Designing a nanobody against a DUF4440 domain-containing protein

Target, a DUF4440 domain-containing protein: MLDNTLFHAAHSIHHVHVLIQEVFTRPAAETQATLEALMAVFADDFSMVGTAGNVFDRQQVEQLFHRAAGARPGLEIVVGDVRVVWQAGENVAVRYKETHRLPGGEQARWSLAILECSDRGVMWRCLHETATAQ

Starting nanobody: QVQLVESGGGLVQAGGSLRLSCAASGSISSLNGVGWYRQAPGKQRELVAVIAKNGRTKYADSVEGRSTISSDNAKNTVYLQLSSLKPEDTAVYYCNALRITEDGLLRIDMYWGQGTQVTVSS

Computed backbone of the complex, before any changes:
Amino acid sequence: MLDNTLFHAAHSIHHVHVLIQEVFTRPAAETQATLEALMAVFADDFSMVGTAGNVFDRQQVEQLFHRAAGARPGLEIVVGDVRVVWQAGENVAVRYKETHRLPGGEQARWSLAILECSDRGVMWRCLHETATAQ
Amino acid sequence: QVQLVESGGGLVQAGGSLRLSCAASGSISSLNGVGWYRQAPGKQRELVAVIAKNGRTKYADSVEGRSTISSDNAKNTVYLQLSSLKPEDTAVYYCNALRITEDGLLRIDMYWGQGTQVTVSS
């Protein structure tokens, strides 16, 4: 039971960040398919809190990614320190470290994601990001 | 650190069979599960099959009845046997492994191979 849900959750966390990296790094004219795949993982009522403390709903997150397209050529996003902090049935809360690397340095955040894992896929319901002091 | 190397991919005619292998650099008995994922052009990566440390298996609906996942702990290798192959099975197949450790909270370490291409012609 735990192993199947954890496989799906871990895969989604890593894959979503590959897609986000592609949005930031590919020319904006080439990102439409990536943006569609990325937005498909978010629930209709998805919300997130960014590192500056702003709250975004799903539509605002989509606008953010449209604005981000091609904005950080060379960005590498590394996911690590993945830990399950809560699970109830198909729902998991997973904390992980998300490090953004550019030639001029790196910035990290602790991310907490609430994921609904089903046989049809993983649905992201909430994301909360806290910047690290490094 | 665990390294995973896939092999056994290639070109096969529809209706044919392939056996994919995933060799691990460390003992697979230390892994909580090993799975196979695939990604077709323009699609998201999807689960194909997983085998847990206790030997339980699970299959995606798209390959149920046409696939078998198994492990050989002595060879540190997990196999995916695919039969009755269809053109829609064309994809890069990736081996994936999870190690779960408990140090206060459950820690998940995830490993991927670089993939092996399977192409099914009509």
């Amino acid at each position: 039971m735990l192993d199947n849900t954890l496989f799906h959750a871990a895969h989604s966390i890593h894959h979503v960040h590959v897609l986000i990296q592609e949005v930031f790094t590919r020319p904006a004219a080439e990102t439409q398919a990536t943006l569609e795949a990325l937005m498909a993982v978010f629930a209709d009522d998805f919300s997130m809190v960014g590192t500056a403390g702003n709250v975004f709903d799903r539509q605002q997150v989509e606008q953010l990614f449209h604005r981000a397209a091609g904005a950080r050529p060379g960005l590498e996003i590394v996911v690590g320190d993945v830990r399950v902090v809560w699970q109830a049935g198909e729902n998991v809360a997973v904390r992980y470290k998300e490090t953004h690397r550019l030639p001029g340095g790196e910035q990290a955040r602790w991310s907490l994601a609430i994921l609904e894992c089903s046989d049809r896929g993983v649905m992201w319901r909430c994301l909360h990001e806290t910047a690290t002091a490094q | 650190q665990v390294q995973l190397v896939e092999s056994g991919g290639g070109l096969v005619q529809a209706g044919g069979s392939l056996r994919l292998s995933c060799a691990a650099s460390g003992s697979i008995s230390s892994l909580n599960g090993v799975g196979w994922y695939r990604q077709a052009p323009g699609k998201q990566r999807e689960l194909v099959a997983v085998i847990a440390k206790n030997g339980r298996t699970k299959y995606a609906d798209s390959v149920e009845g046409r696939s078998t996942i198994s492990s050989d702990n002595a060879k540190n290798t997990v196999y995916l046997q695919l039969s009755s192959l269809k053109p829609e099975d064309t994809a890069v197949y990736y081996c994936n492994a999870l190690r779960i450790t408990e140090d206060g909270l459950l820690r998940i370490d995830m490993y991927w191979g670089q993939g092996t291409q399977v192409t099914v012609s009509s």

The site spans the target's N-terminal helix, including F7 and H11, and the stretch from V82 to V85, mostly strand. Every structure and binding effect described here is computed, not measured. Numbering runs sequentially along each chain, with no antibody scheme. Replacements are always in the binder, and each trial builds on and is compared with the best design so far.

1. The starting design has no reliable modelled placement on the target. How does I to A at position 108, in CDR3, affect complex formation? Prediction: It is disfavoured. The binder remains unplaced, so no contacts explain the loss.

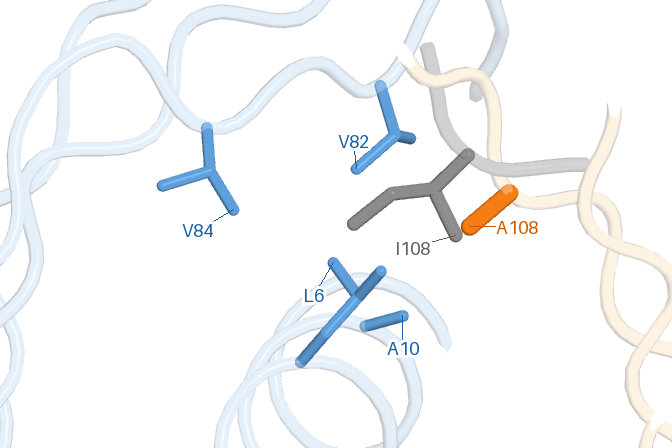
I to A at position 108, with the old side chain gray, the new one orange, and target L6, A10, V82 and V84 blue. Only one of the repeated predictions is pictured each time, with dashes for its possible hydrogen bonds; a bond that most other predictions lack is treated as absent in the text.

2. With G to A at position 33, a CDR1 residue without defined contacts, does the binder become less sticky? Prediction: No, far stickier, and the replacement is kept. The binder now settles onto the site, with A33 against target L2 and F7. The added methyl probably supplies nonpolar contact and may steady the loop.

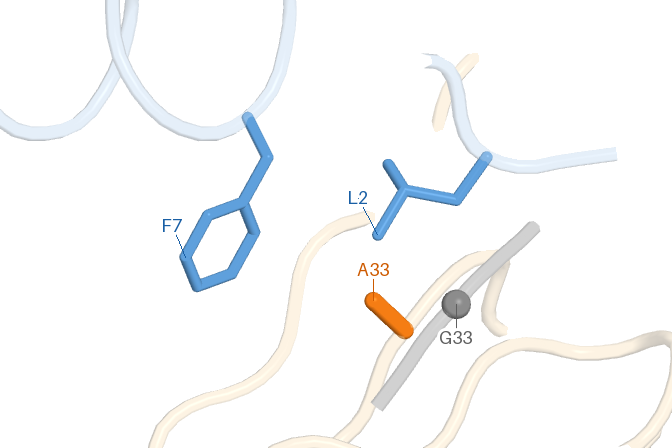
G to A at position 33, with target L2 and F7.

3. In CDR3, N96 hydrogen-bonds to target H11, L105 rests on target R83 and V85, and I108 meets target A10, V82 and V84. Do N to S at position 96, L to K at position 105 and I to F at position 108 weaken or strengthen the grip? Prediction: They weaken it greatly. No reliable placement remains. A lost hydrogen bond, charge repulsion or crowding could each contribute.

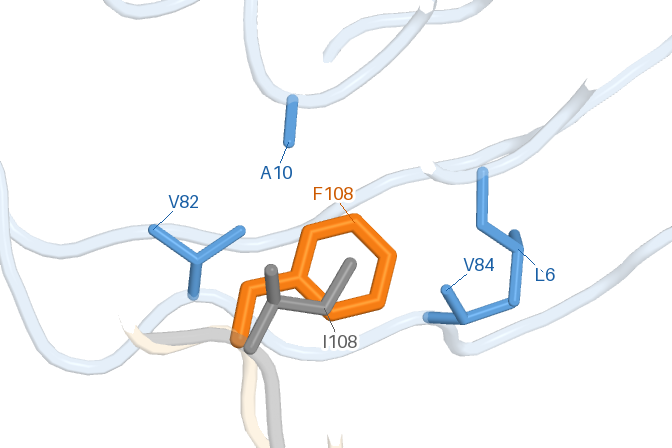
I to F at position 108, with target L6, A10, V82 and V84.

4. Binder N32 grazes target M1 and L2, A52 in CDR2 touches target L2, and I108 lies between helix and strand. What do N to E at position 32, A to T at position 52 and I to V at position 108 do to complex formation? Prediction: It is strongly disfavoured. The binder's position becomes uncertain, and no single replacement can be blamed.

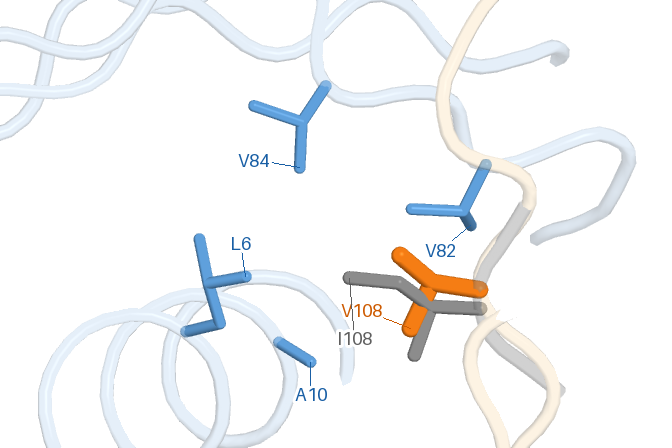
I to V at position 108, with target L6, A10, V82 and V84.

5. With V to I at position 50, where CDR2 meets target F7, is the binder less sticky? Prediction: Yes, less sticky. I50 still touches that ring, so the contacts leave the loss unexplained; perhaps the space is too tight for another carbon.

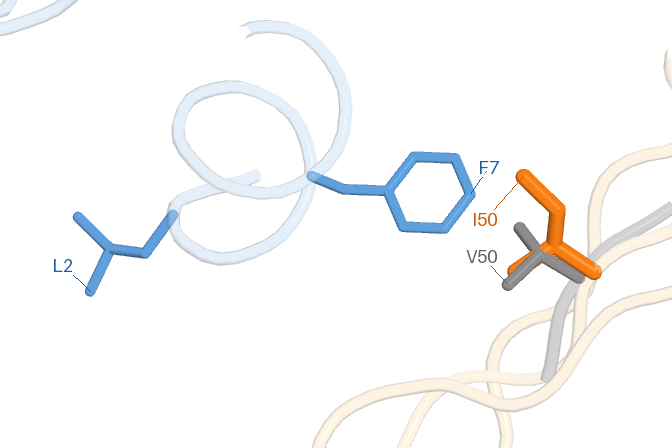
V to I at position 50, with target L2 and F7.

6. Binder R56 brushes target M1, L98 contacts target F7, and R107 lies against target R83. How do R to K at position 56, L to W at position 98 and R to F at position 107 change the grip? Prediction: They weaken it sharply. No dependable complex emerges. Tryptophan may crowd target F7, though its effect is not isolated.

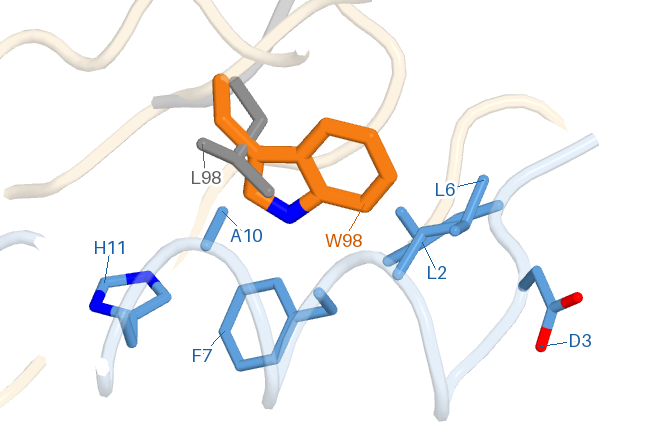
L to W at position 98, overlaid on the earlier design's pose, with target L2, D3, L6, F7, A10 and H11.

7. Binder I108 nestles among target A10, V82 and V84, with a backbone hydrogen bond to V82. How does I to S at position 108 affect complex formation? Prediction: It is strongly disfavoured. The binder loses its defined position, probably because small, polar serine cannot cover this hydrophobic patch.

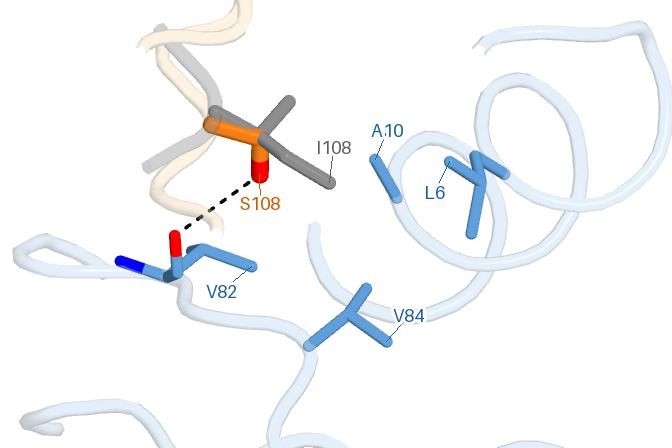
I to S at position 108, with target L6, A10, V82 and V84.

8. Binder K58 hydrogen-bonds to target H8, while binder R107 and I108 line the target strand. With K to R at position 58, R to P at position 107 and I to L at position 108, is the binder less sticky? Prediction: Yes, far less. Its placement becomes unreliable. Proline might distort the backbone pairing, but the three effects cannot be separated here.

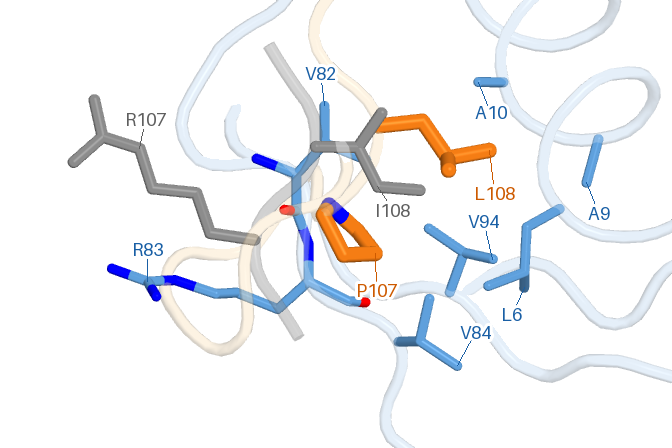
I to L at position 108 and R to P at position 107, overlaid on the earlier pose, with target L6, A10 and V82 to V84.

9. Binder V50 touches target F7, L106 pairs backbones with target V84, and R107 adjoins target R83. Do V to I at position 50, L to F at position 106 and R to Q at position 107 loosen or tighten the grip? Prediction: They loosen it greatly. No clear placement survives. I50 alone preserves one, so the CDR3 replacements probably add to the damage.

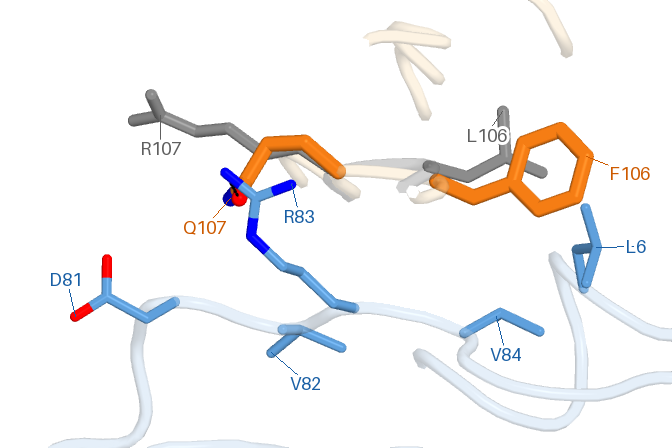
L to F at position 106 and R to Q at position 107, with target L6 and D81 to V84.

10. What does N to V at position 32, where CDR1 skims target M1 and L2, do to complex formation? Prediction: It is disfavoured. V32 only grazes target L2. Such faint contacts explain little; branched valine may suit the loop's shape less well.

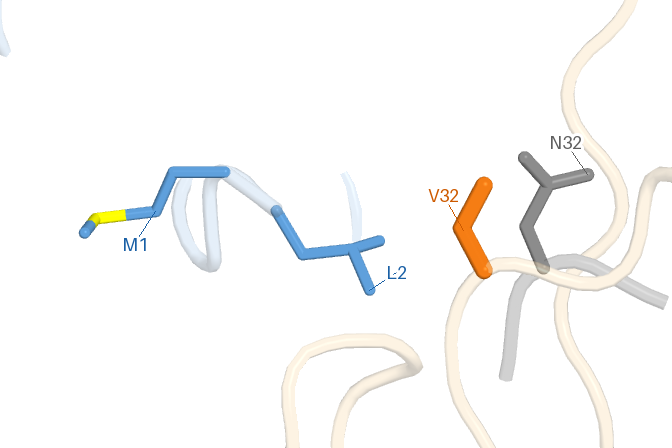
N to V at position 32, with target M1 and L2.

11. Binder R107 lies against target R83, bringing two positive charges together. With R to V at position 107, is the binder less sticky? Prediction: Yes, much less. The complex is no longer well defined. Arginine's long side chain may offer packing or loop support that outweighs the repulsion.

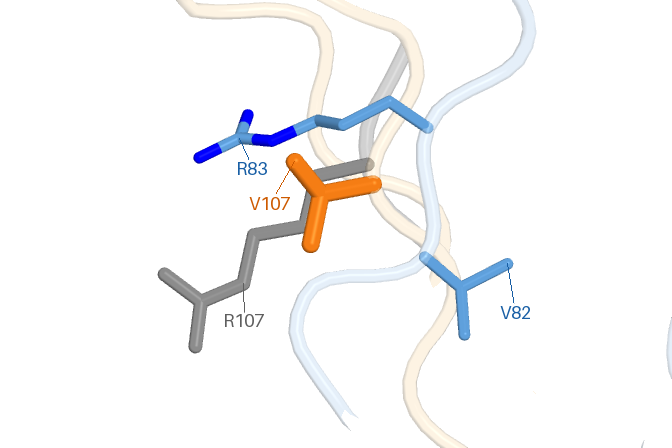
R to V at position 107, overlaid on the earlier pose, with target V82 and R83.

12. Does L to M at position 105, which rests on target R83 and V85, weaken or strengthen the grip? Prediction: Neither, it is essentially unchanged, and leucine stays. Methionine touches the same residues, suggesting that a similarly sized nonpolar side chain can serve.

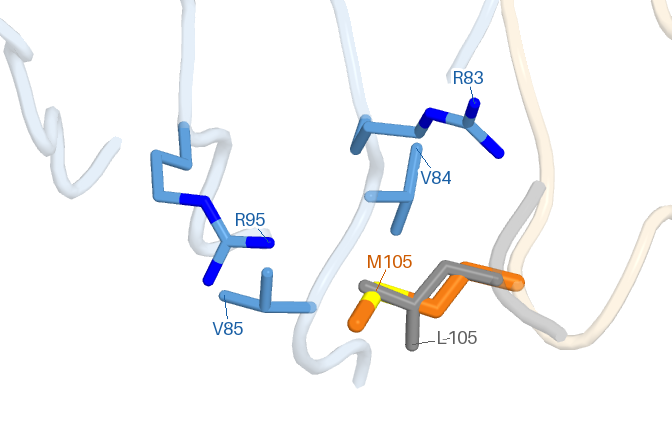
L to M at position 105, with target R83, V84, V85 and R95.

13. Binder N96 touches and hydrogen-bonds to target H11. How does N to Q at position 96 affect complex formation? Prediction: It is strongly disfavoured. The binder has no settled position. Glutamine keeps the amide, but its extra length probably misplaces it.

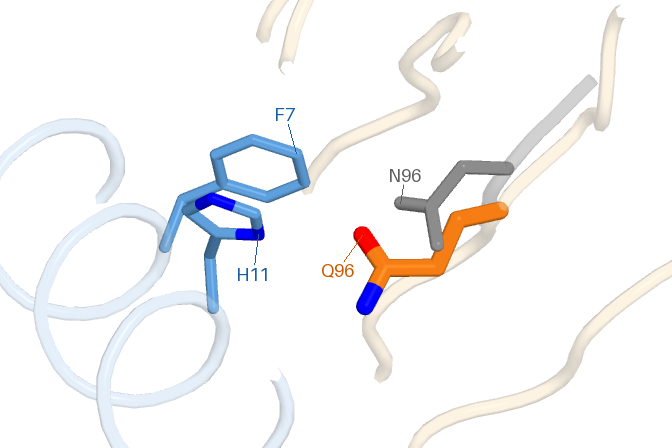
N to Q at position 96, with target F7 and H11.

14. With M to Y at position 110, where CDR3 covers target A10, H11 and H14, is the binder less sticky? Prediction: Yes, far less. Reliable placement is lost, perhaps because a rigid ring cannot follow the helix surface as flexible methionine does.

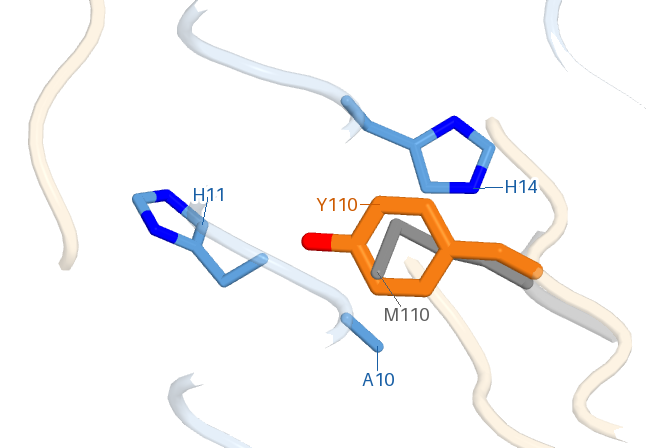
M to Y at position 110, with target A10, H11 and H14.

15. Binder S30 and K53 make no lasting target contact, while I108 meets target A10, V82 and V84. Do S to D at position 30, K to N at position 53 and I to L at position 108 weaken or strengthen the grip? Prediction: They strengthen it, and all three are kept. D30 gains no steady contact, N53 brushes target M1 and L2, and L108 adds target L6 to the existing contacts. Leucine's shape may fit better, though the credit cannot be assigned. The loss in trial 8 thus more likely involves its other replacements.

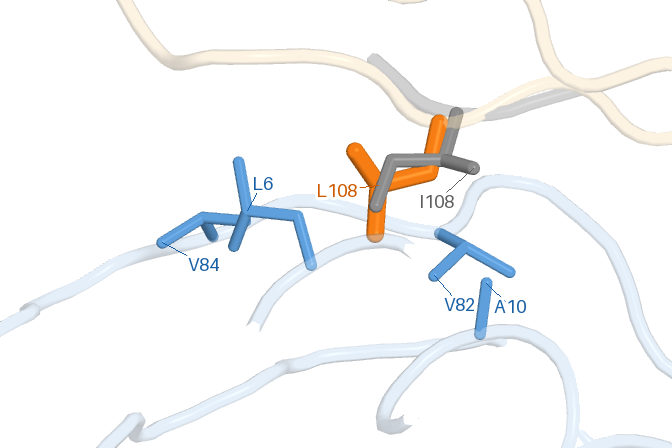
I to L at position 108, with target L6, A10, V82 and V84.

16. What does A to F at position 52, where CDR2 touches target L2, do to complex formation? Prediction: It is strongly favoured, and the replacement is kept. F52 lies against target D3, N4 and F7, and binder K58 gains a hydrogen bond to target N4. The ring probably fills space that alanine leaves open at the start of the helix.

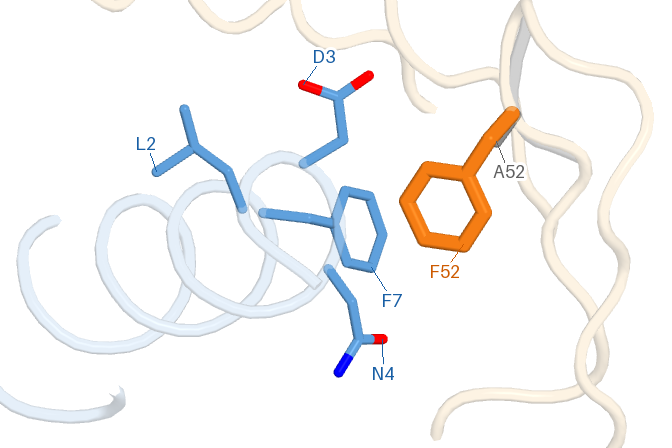
A to F at position 52, with target L2, D3, N4 and F7.

17. Binder N32 now grazes target D3, R107 adjoins target R83, and L108 contacts target L6, V82 and V84. With N to G at position 32, R to K at position 107 and L to Y at position 108, is the binder less sticky? Prediction: Yes, far less. No trustworthy placement remains. Tyrosine may overfill the hydrophobic patch, but the other replacements could also matter.

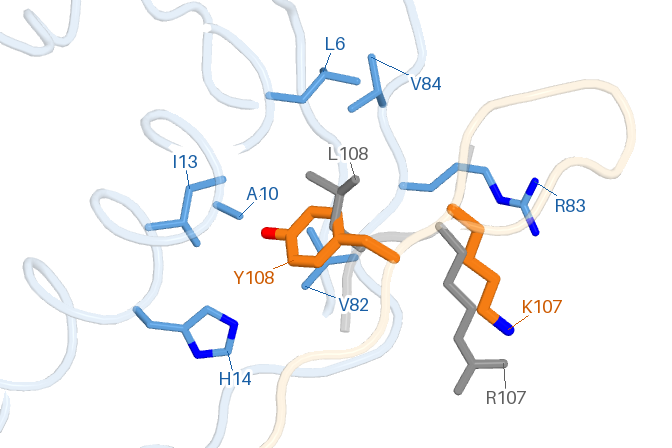
L to Y at position 108 and R to K at position 107, with target L6, A10, I13, H14 and V82 to V84.

The best design overall comes from trial 16. It carries D30, A33, F52, N53 and L108, has a confidently modelled interface, and is predicted to bind far better than the start.

Final nanobody: QVQLVESGGGLVQAGGSLRLSCAASGSISDLNAVGWYRQAPGKQRELVAVIFNNGRTKYADSVEGRSTISSDNAKNTVYLQLSSLKPEDTAVYYCNALRITEDGLLRLDMYWGQGTQVTVSS

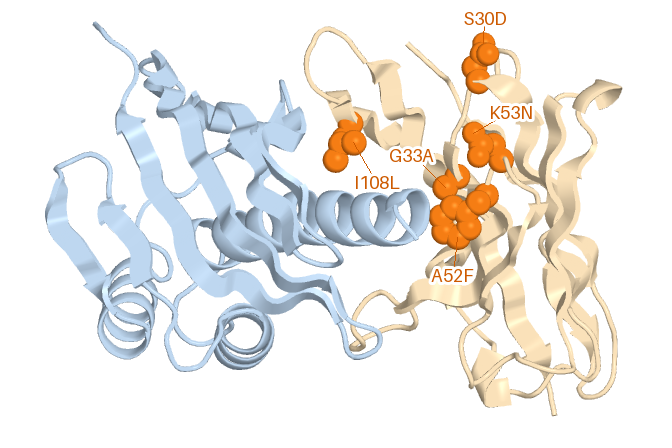
The final complex, with the target pale blue, the binder pale orange and side chains that differ from the start as orange spheres.

What does this target want from a binder? The predictions favour a close nonpolar fit around target F7: small A33 and aromatic F52, alongside binder Y37, L47, V50 and L98. Target H11 hydrogen-bonds with binder Y37 and N96, with flexible M110 and framework W112 against it. Binder L106 and L108 pair backbones with target V84 and V82, respectively. Position 108 appears to suit leucine or isoleucine, position 105 accepts leucine or methionine, and R107 is worth keeping despite the neighbouring positive charge.

The predictions argue against small side chains at binder position 108, lengthening 50 or 96, valine at 32 or 107, and tyrosine at 110. Aromatic rings at 98 and 106 to 108 also look risky, although they appear only alongside other replacements.